Mutating a nanobody against a helix-turn-helix transcriptional regulator

The target is a helix-turn-helix transcriptional regulator from Streptosporangiaceae: MSTAKAVDVLDRALDGYEQIGALSDAARVRARLRALGVRRRHWNQPQRPTSGWESLTDTERAVAGLIARGMTNRQIAQRMFLSPHTVSTHLRRMFGKLDIASRTELARIVAEKCPELVKGG

The starting nanobody, numbered sequentially along its chain, is: QVQLQESGGGLVQAGGSLRLSCAASGNTSRIYGMGWYRQAPGKERELVASITSSGSIYYADSVKGRFTISRDNAKNTVYLQMNSLKPEDTAVYYCAAVLLSPSGSGRTFIEVENYWGQGTQVTVSS

Backbone model:
Amino acid sequence: MSTAKAVDVLDRALDGYEQIGALSDAARVRARLRALGVRRRHWNQPQRPTSGWESLTDTERAVAGLIARGMTNRQIAQRMFLSPHTVSTHLRRMFGKLDIASRTELARIVAEKCPELVKGG
Amino acid sequence: QVQLQESGGGLVQAGGSLRLSCAASGNTSRIYGMGWYRQAPGKERELVASITSSGSIYYADSVKGRFTISRDNAKNTVYLQMNSLKPEDTAVYYCAAVLLSPSGSGRTFIEVENYWGQGTQVTVSS
Repeated sequence: MSTAKAVDVLDRALDGYEQIGALSDAARVRARLRALGVRRRHWNQPQRPTSGWESLTDTERAVAGLIARGMTNRQIAQRMFLSPHTVSTHLRRMFGKLDIASRTELARIVAEKCPELVKGG
Repeated sequence: QVQLQESGGGLVQAGGSLRLSCAASGNTSRIYGMGWYRQAPGKERELVASITSSGSIYYADSVKGRFTISRDNAKNTVYLQMNSLKPEDTAVYYCAAVLLSPSGSGRTFIEVENYWGQGTQVTVSS
């Protein structure tokens, strides 16, 4: 496999890991990319917004999607390998990031941002 | 796609131990977490223990101090060491993997995909 092809495969893997919050796997891929000579400025500096939908982590967006589908905190916790307390913490953080106060408001935002989460829509 | 291969179930006397194994194959690089669920007859399936790719570990209160989950990253395998087994631990134990996948156009949302093993019976006799 050529170096350019290896970098492309690793970049796609890195994007996937970062999107889902797989921090140790992302760090391992970054180390591999650095060994191949790849440097990205954003690896050392914050590039993510601090509020709004775009500030949500992939885990938070996953939780938000399950909320919009009507799942309880307990159901989400079981589906995502989290404690119910951790789900509540994610919700509190999302409410702050989106400047909202309820699950109903969250579900409405998700339906507008991600129509594919509502089947048929 | 991920396939899960479970092993290690069986019959054991109360107070005994079993070790369950679950090897993942396929597109394992996108696994967010792996874990063990159990379901006794007439009861809801419950998460028993899990480990995420970041190393976060969860245990149900009913198994804390008795069960230990671990992962061998090189083999894409998780283990559940079950000590001090009780008759109430009798259930079908399912290995599961959770993948978080970007979905739809524009990368605006994340799908949660669950993959399951076929289950292995654990029976704890008095």

All structures and binding effects here are model predictions, and experiments might show something different.

The first variant puts methionine in place of Arg30, asparagine in place of Leu100 and threonine in place of Ser101. Only Leu100 reaches the target, grazing Thr59, Ala62 and Met80. Predicted binding is sharply reduced, and the nanobody has no reliable placement. A polar group may suit position 100 poorly, but the mutations cannot be judged separately.

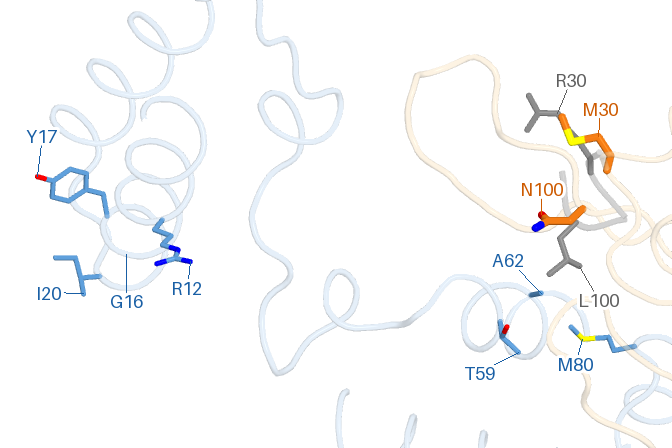
Asn100 and Met30 (orange) replace the old side chains (gray), shown with target residues (blue) including Tyr17, Thr59, Ala62 and Met80. These views use one predicted model apiece and draw its polar contacts as dashes; the description keeps to bonds found in a majority of the models.

The next variant has valine in place of Gly35, a CDR1 residue that brushes the target's Phe81. It ranks far lower than the start, with no dependable binding mode. Glycine has no side chain, so it probably leaves room that the Phe81 ring needs.

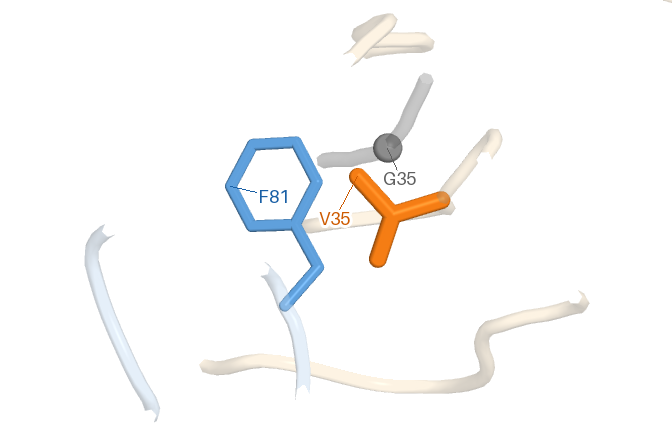
Valine in place of Gly35, with target Phe81.

Tyrosine goes in place of Val112, which rests against target Ala62, Leu66, Arg79 and Met80 while its backbone hydrogen-bonds to Arg79. The modelled interaction gets much weaker, and no clear complex forms. The large ring likely overfills a site suited to compact valine.

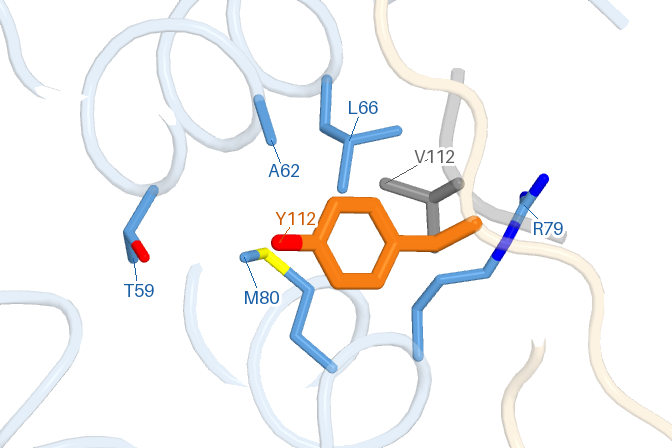
Tyrosine in place of Val112, with target Ala62, Leu66, Arg79 and Met80.

Another variant combines glutamine in place of Gly35, serine in place of Pro102 and glutamate in place of Thr108. Gly35 borders target Phe81, Pro102 has no lasting contact, and the Thr108 backbone hydrogen-bonds to target Trp53. This is expected to hurt badly, and the placement becomes uncertain. Crowding at position 35 could be explanation enough.

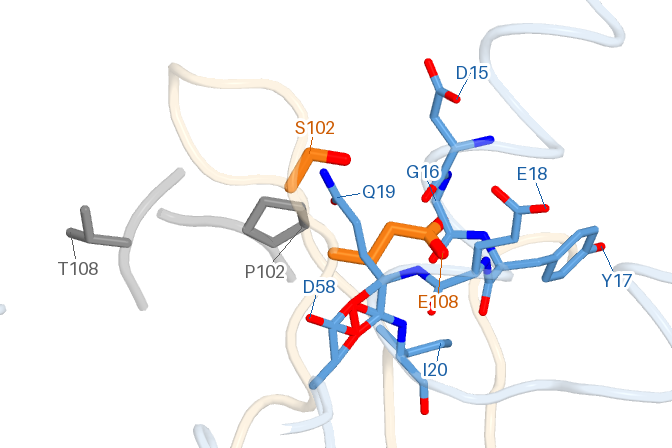
Glu108 and Ser102, with target residues including Tyr17, Gln19 and Asp58.

Still on the starting design, arginine goes in place of Gly104, leucine in place of Ile110 and aspartate in place of Asn114. Gly104 has no regular partner, Ile110 lies against target Asp58, Arg61 and Ala62, and Asn114 hydrogen-bonds to target Arg79. Predicted binding is improved, making this the best design so far.

Asp114 forms a salt bridge with Arg79, Leu110 keeps its neighbors and adds a backbone-to-backbone hydrogen bond with Arg61, and Arg104 reaches target Glu116. The nanobody's Tyr32, Leu100 and Ser103 gain contacts, while some around target Phe81 and Ser83 disappear. Charge pairing and a better-seated CDR3 loop plausibly share the credit.

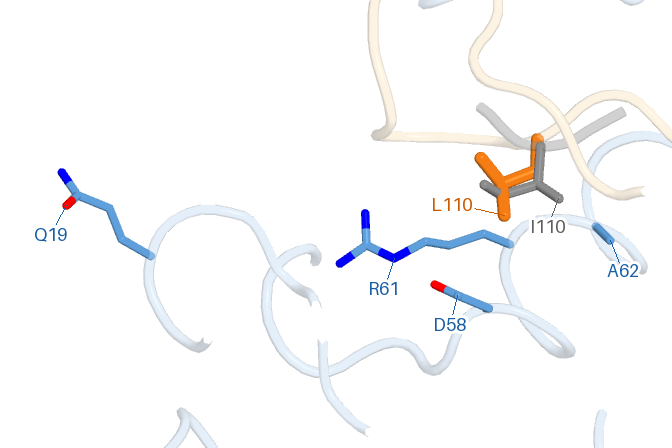
Leucine in place of Ile110, with target Asp58, Arg61 and Ala62.

Building on that design, a variant puts glycine in place of Val98, isoleucine in place of Arg107 and methionine in place of Val112. Val98 touches target Phe81, Arg107 pairs with target Asp58, and Val112 sits by target Leu66 and Arg79. The set is predicted to destabilize the complex severely, leaving no trustworthy arrangement. Lost packing, a lost salt bridge and crowding could all contribute.

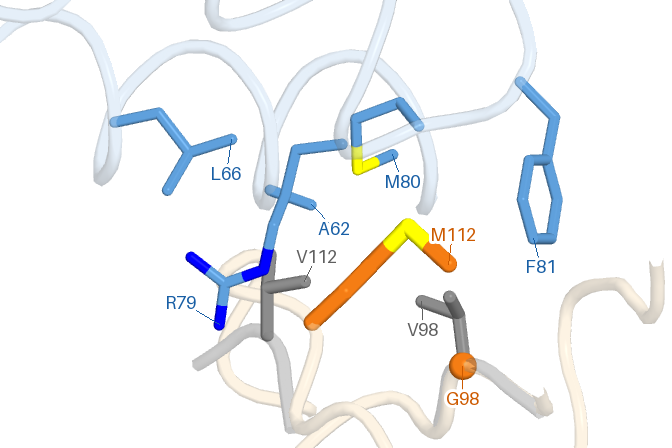
Met112 and Gly98, with target Leu66, Arg79, Met80 and Phe81.

Next come leucine in place of Tyr32, threonine in place of Val98 and methionine in place of Phe109. On the target, Tyr32 touches Met80 and Phe81, Val98 touches Phe81, and Phe109 spans a patch including Trp53, Cys114 and Leu117. The variant ranks far lower and cannot be placed reliably. Threonine resembles valine in shape, but its hydroxyl may be unwelcome beside Phe81; the other mutations could equally be responsible.

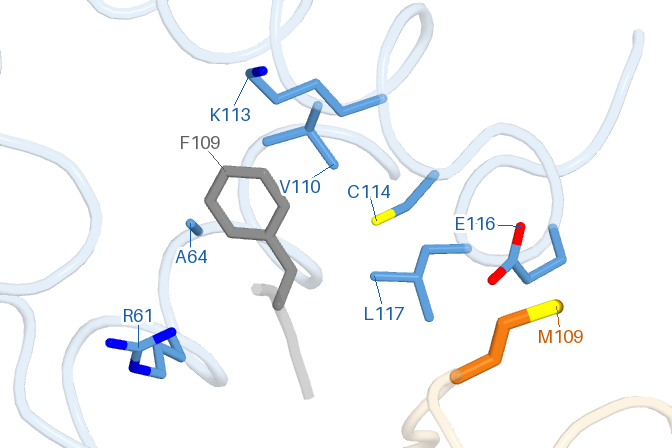
Methionine in place of Phe109, with target Ala64, Val110, Cys114 and Leu117.

Phenylalanine now goes in place of Tyr32, glutamine in place of Tyr58 and alanine in place of Ser103. Tyr32 hydrogen-bonds to the target's Met80 backbone and Ser103 to its Glu116, while Tyr58 has no persistent contact. The modelled interaction gets stronger, and all three mutations are carried forward.

Phe32 settles against target Thr59, Met80 and Leu82, Gln58 hydrogen-bonds to the backbone of target Phe81 and Leu82, and Ala103 keeps touching target Leu117. Several polar contacts vanish, including the salt bridge to target Asp58. A better fit around the Phe81 loop may outweigh those losses.

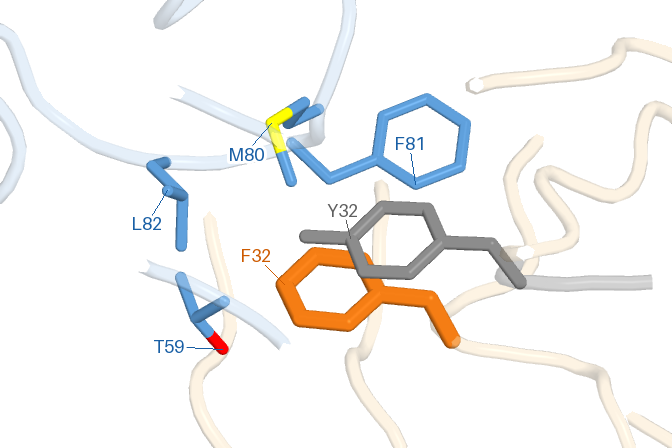
Phenylalanine in place of Tyr32, with target Thr59, Met80, Phe81 and Leu82.

The following variant has serine in place of Arg107, leucine in place of Phe109 and arginine in place of Leu110. All three old residues contact target Arg61, and Phe109 also covers the Trp53 patch. Predicted binding is essentially unchanged, so the mutations are not kept. Arg110 forms a salt bridge with target Asp58 and Leu109 still reaches the patch, but the nanobody's Ala103 and Arg104 let go. Gains and losses seem to cancel.

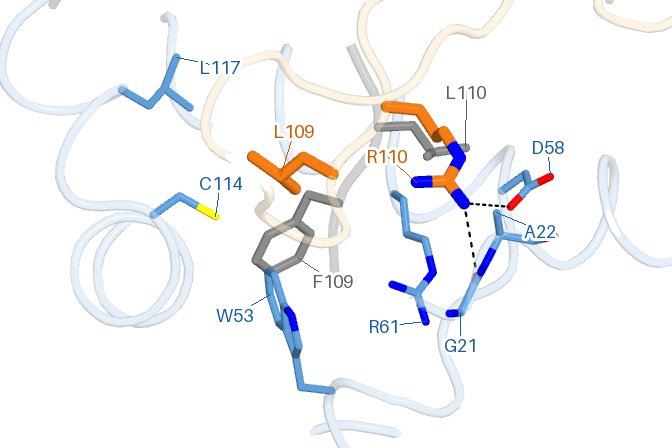
Leu109 and Arg110, with target Trp53, Asp58, Arg61 and Cys114.

Methionine in place of Val112 is then tried alone, at the site lined by target Ala62, Leu66, Arg79 and Met80. It is expected to hurt greatly. Methionine touches the same residues, yet the nanobody's Phe32, Leu110 and Asp114 each lose a contact. The longer side chain probably props the surrounding interface apart.

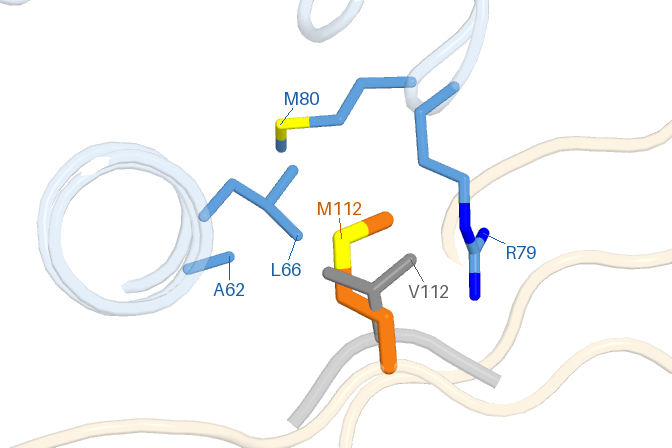
Methionine in place of Val112, with target Ala62, Leu66, Arg79 and Met80.

Another variant puts isoleucine in place of Thr28, glycine in place of Arg107 and isoleucine in place of Leu110. Thr28 has no stable partner, while the other two make backbone hydrogen bonds to target Arg61. It ranks lower than the best design so far. Ile28 finds no partner either, both bonds disappear and the nanobody shifts. Flexible glycine and isoleucine, which branches close to the backbone, may change how the loop sits.

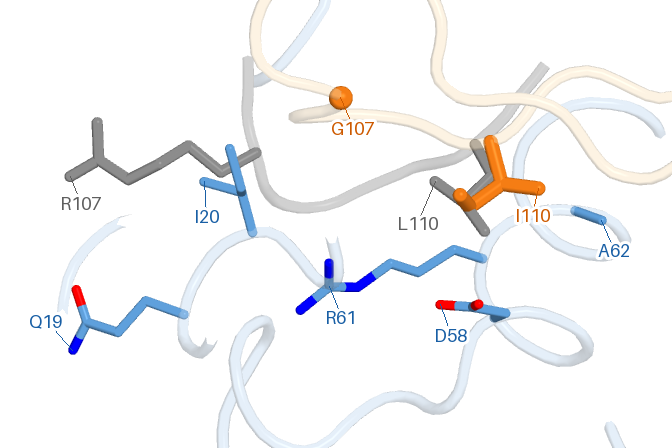
Ile110 and Gly107, with target Asp58, Arg61 and Ala62.

Next, tyrosine goes in place of Ser29, methionine in place of Arg30 and tryptophan in place of Gln58. Only Gln58 holds the target, at Phe81 and Leu82. Predicted binding is greatly reduced. Tyr29 and Met30 reach a new area around target Val9, but Trp58 makes no lasting contact. The added peripheral contacts apparently cannot replace glutamine's hydrogen bonds.

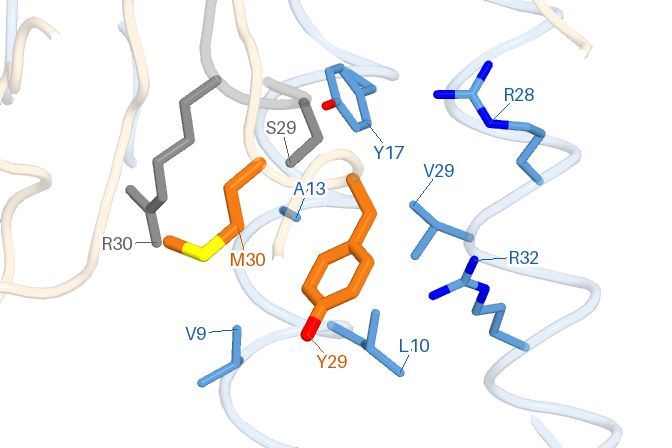
Tyr29 and Met30, with target Val9, Leu10 and Tyr17.

A single mutation puts valine in place of Phe109, whose ring touches target Trp53, Arg61, Ala64, Val110, Lys113, Cys114 and Leu117. This is predicted to stabilize the complex, and it gives the best design so far. Val109 covers less of the target, just Gly65, Cys114 and Leu117, and the nanobody's Ala103 and Arg104 detach. However, Arg107 regains its salt bridge to target Asp58, and Thr108 its backbone hydrogen bond to target Trp53. The smaller side chain likely lets its neighbors sit better.

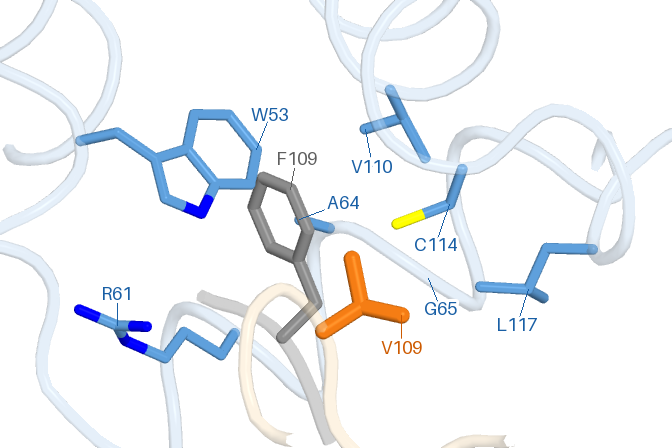
Valine in place of Phe109, with target Trp53, Gly65, Cys114 and Leu117.

With Val109 retained, isoleucine goes in place of Thr52, which skims target Phe81. The variant ranks about the same and is not kept. Ile52 does lean on the ring, but the added contact brings no evident benefit.

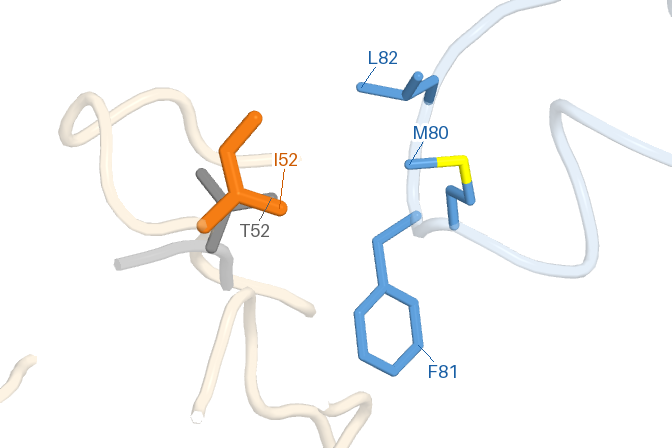
Isoleucine in place of Thr52, with target Met80, Phe81 and Leu82.

A further variant has arginine in place of Gly35, isoleucine in place of Thr108 and aspartate in place of Glu111. On the target, Gly35 borders Phe81, Thr108 touches Trp53, Lys113 and Cys114, and Glu111 forms a salt bridge with Arg69. The modelled interaction gets far weaker, with no convincing placement. Bulk at position 35 is again suspect, and the shorter aspartate may also fall short of Arg69.

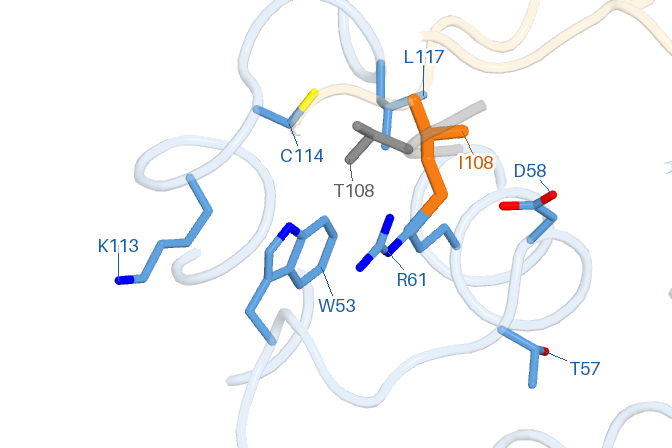
Isoleucine in place of Thr108, with target Trp53, Lys113 and Cys114.

The best design overall ranks far higher than the start and carries Phe32, Gln58, Ala103, Arg104, Val109, Leu110 and Asp114: QVQLQESGGGLVQAGGSLRLSCAASGNTSRIFGMGWYRQAPGKERELVASITSSGSIQYADSVKGRFTISRDNAKNTVYLQMNSLKPEDTAVYYCAAVLLSPARSGRTVLEVEDYWGQGTQVTVSS

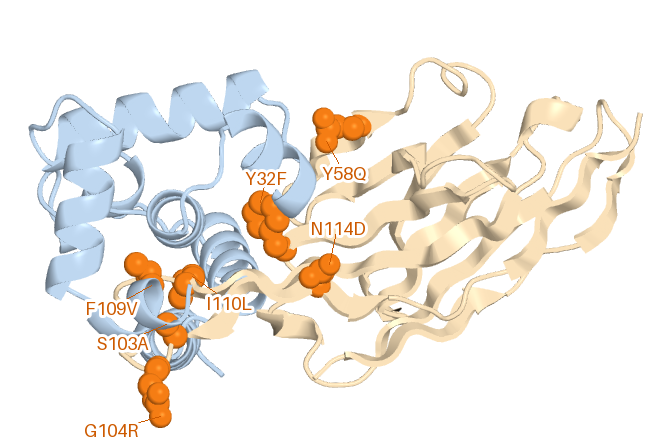
The final complex, with the target pale blue, the nanobody pale orange and the mutated side chains as orange spheres.

The predictions favor a nanobody that surrounds the target's Phe81 with Tyr37, Leu47, Ser50 and Val98, leaving space at Gly35. Nearby, they favor a nonpolar ring at position 32 and a side chain at 58 that can hydrogen-bond to the target backbone, though neither was tested alone.

Along CDR3, they favor modest aliphatic side chains at 109, 110 and 112, with backbone hydrogen bonds to target Trp53, Arg61 and Arg79. Complementary charges accompany these: Arg107, Glu111 and Asp114 meet the target's Asp58, Arg69 and Arg79, respectively. The clearest things to avoid are a bulky residue at 35 and a large one at 112. Extra contact alone does not ensure better predicted binding, and at 109 valine is preferred to the wider-reaching phenylalanine.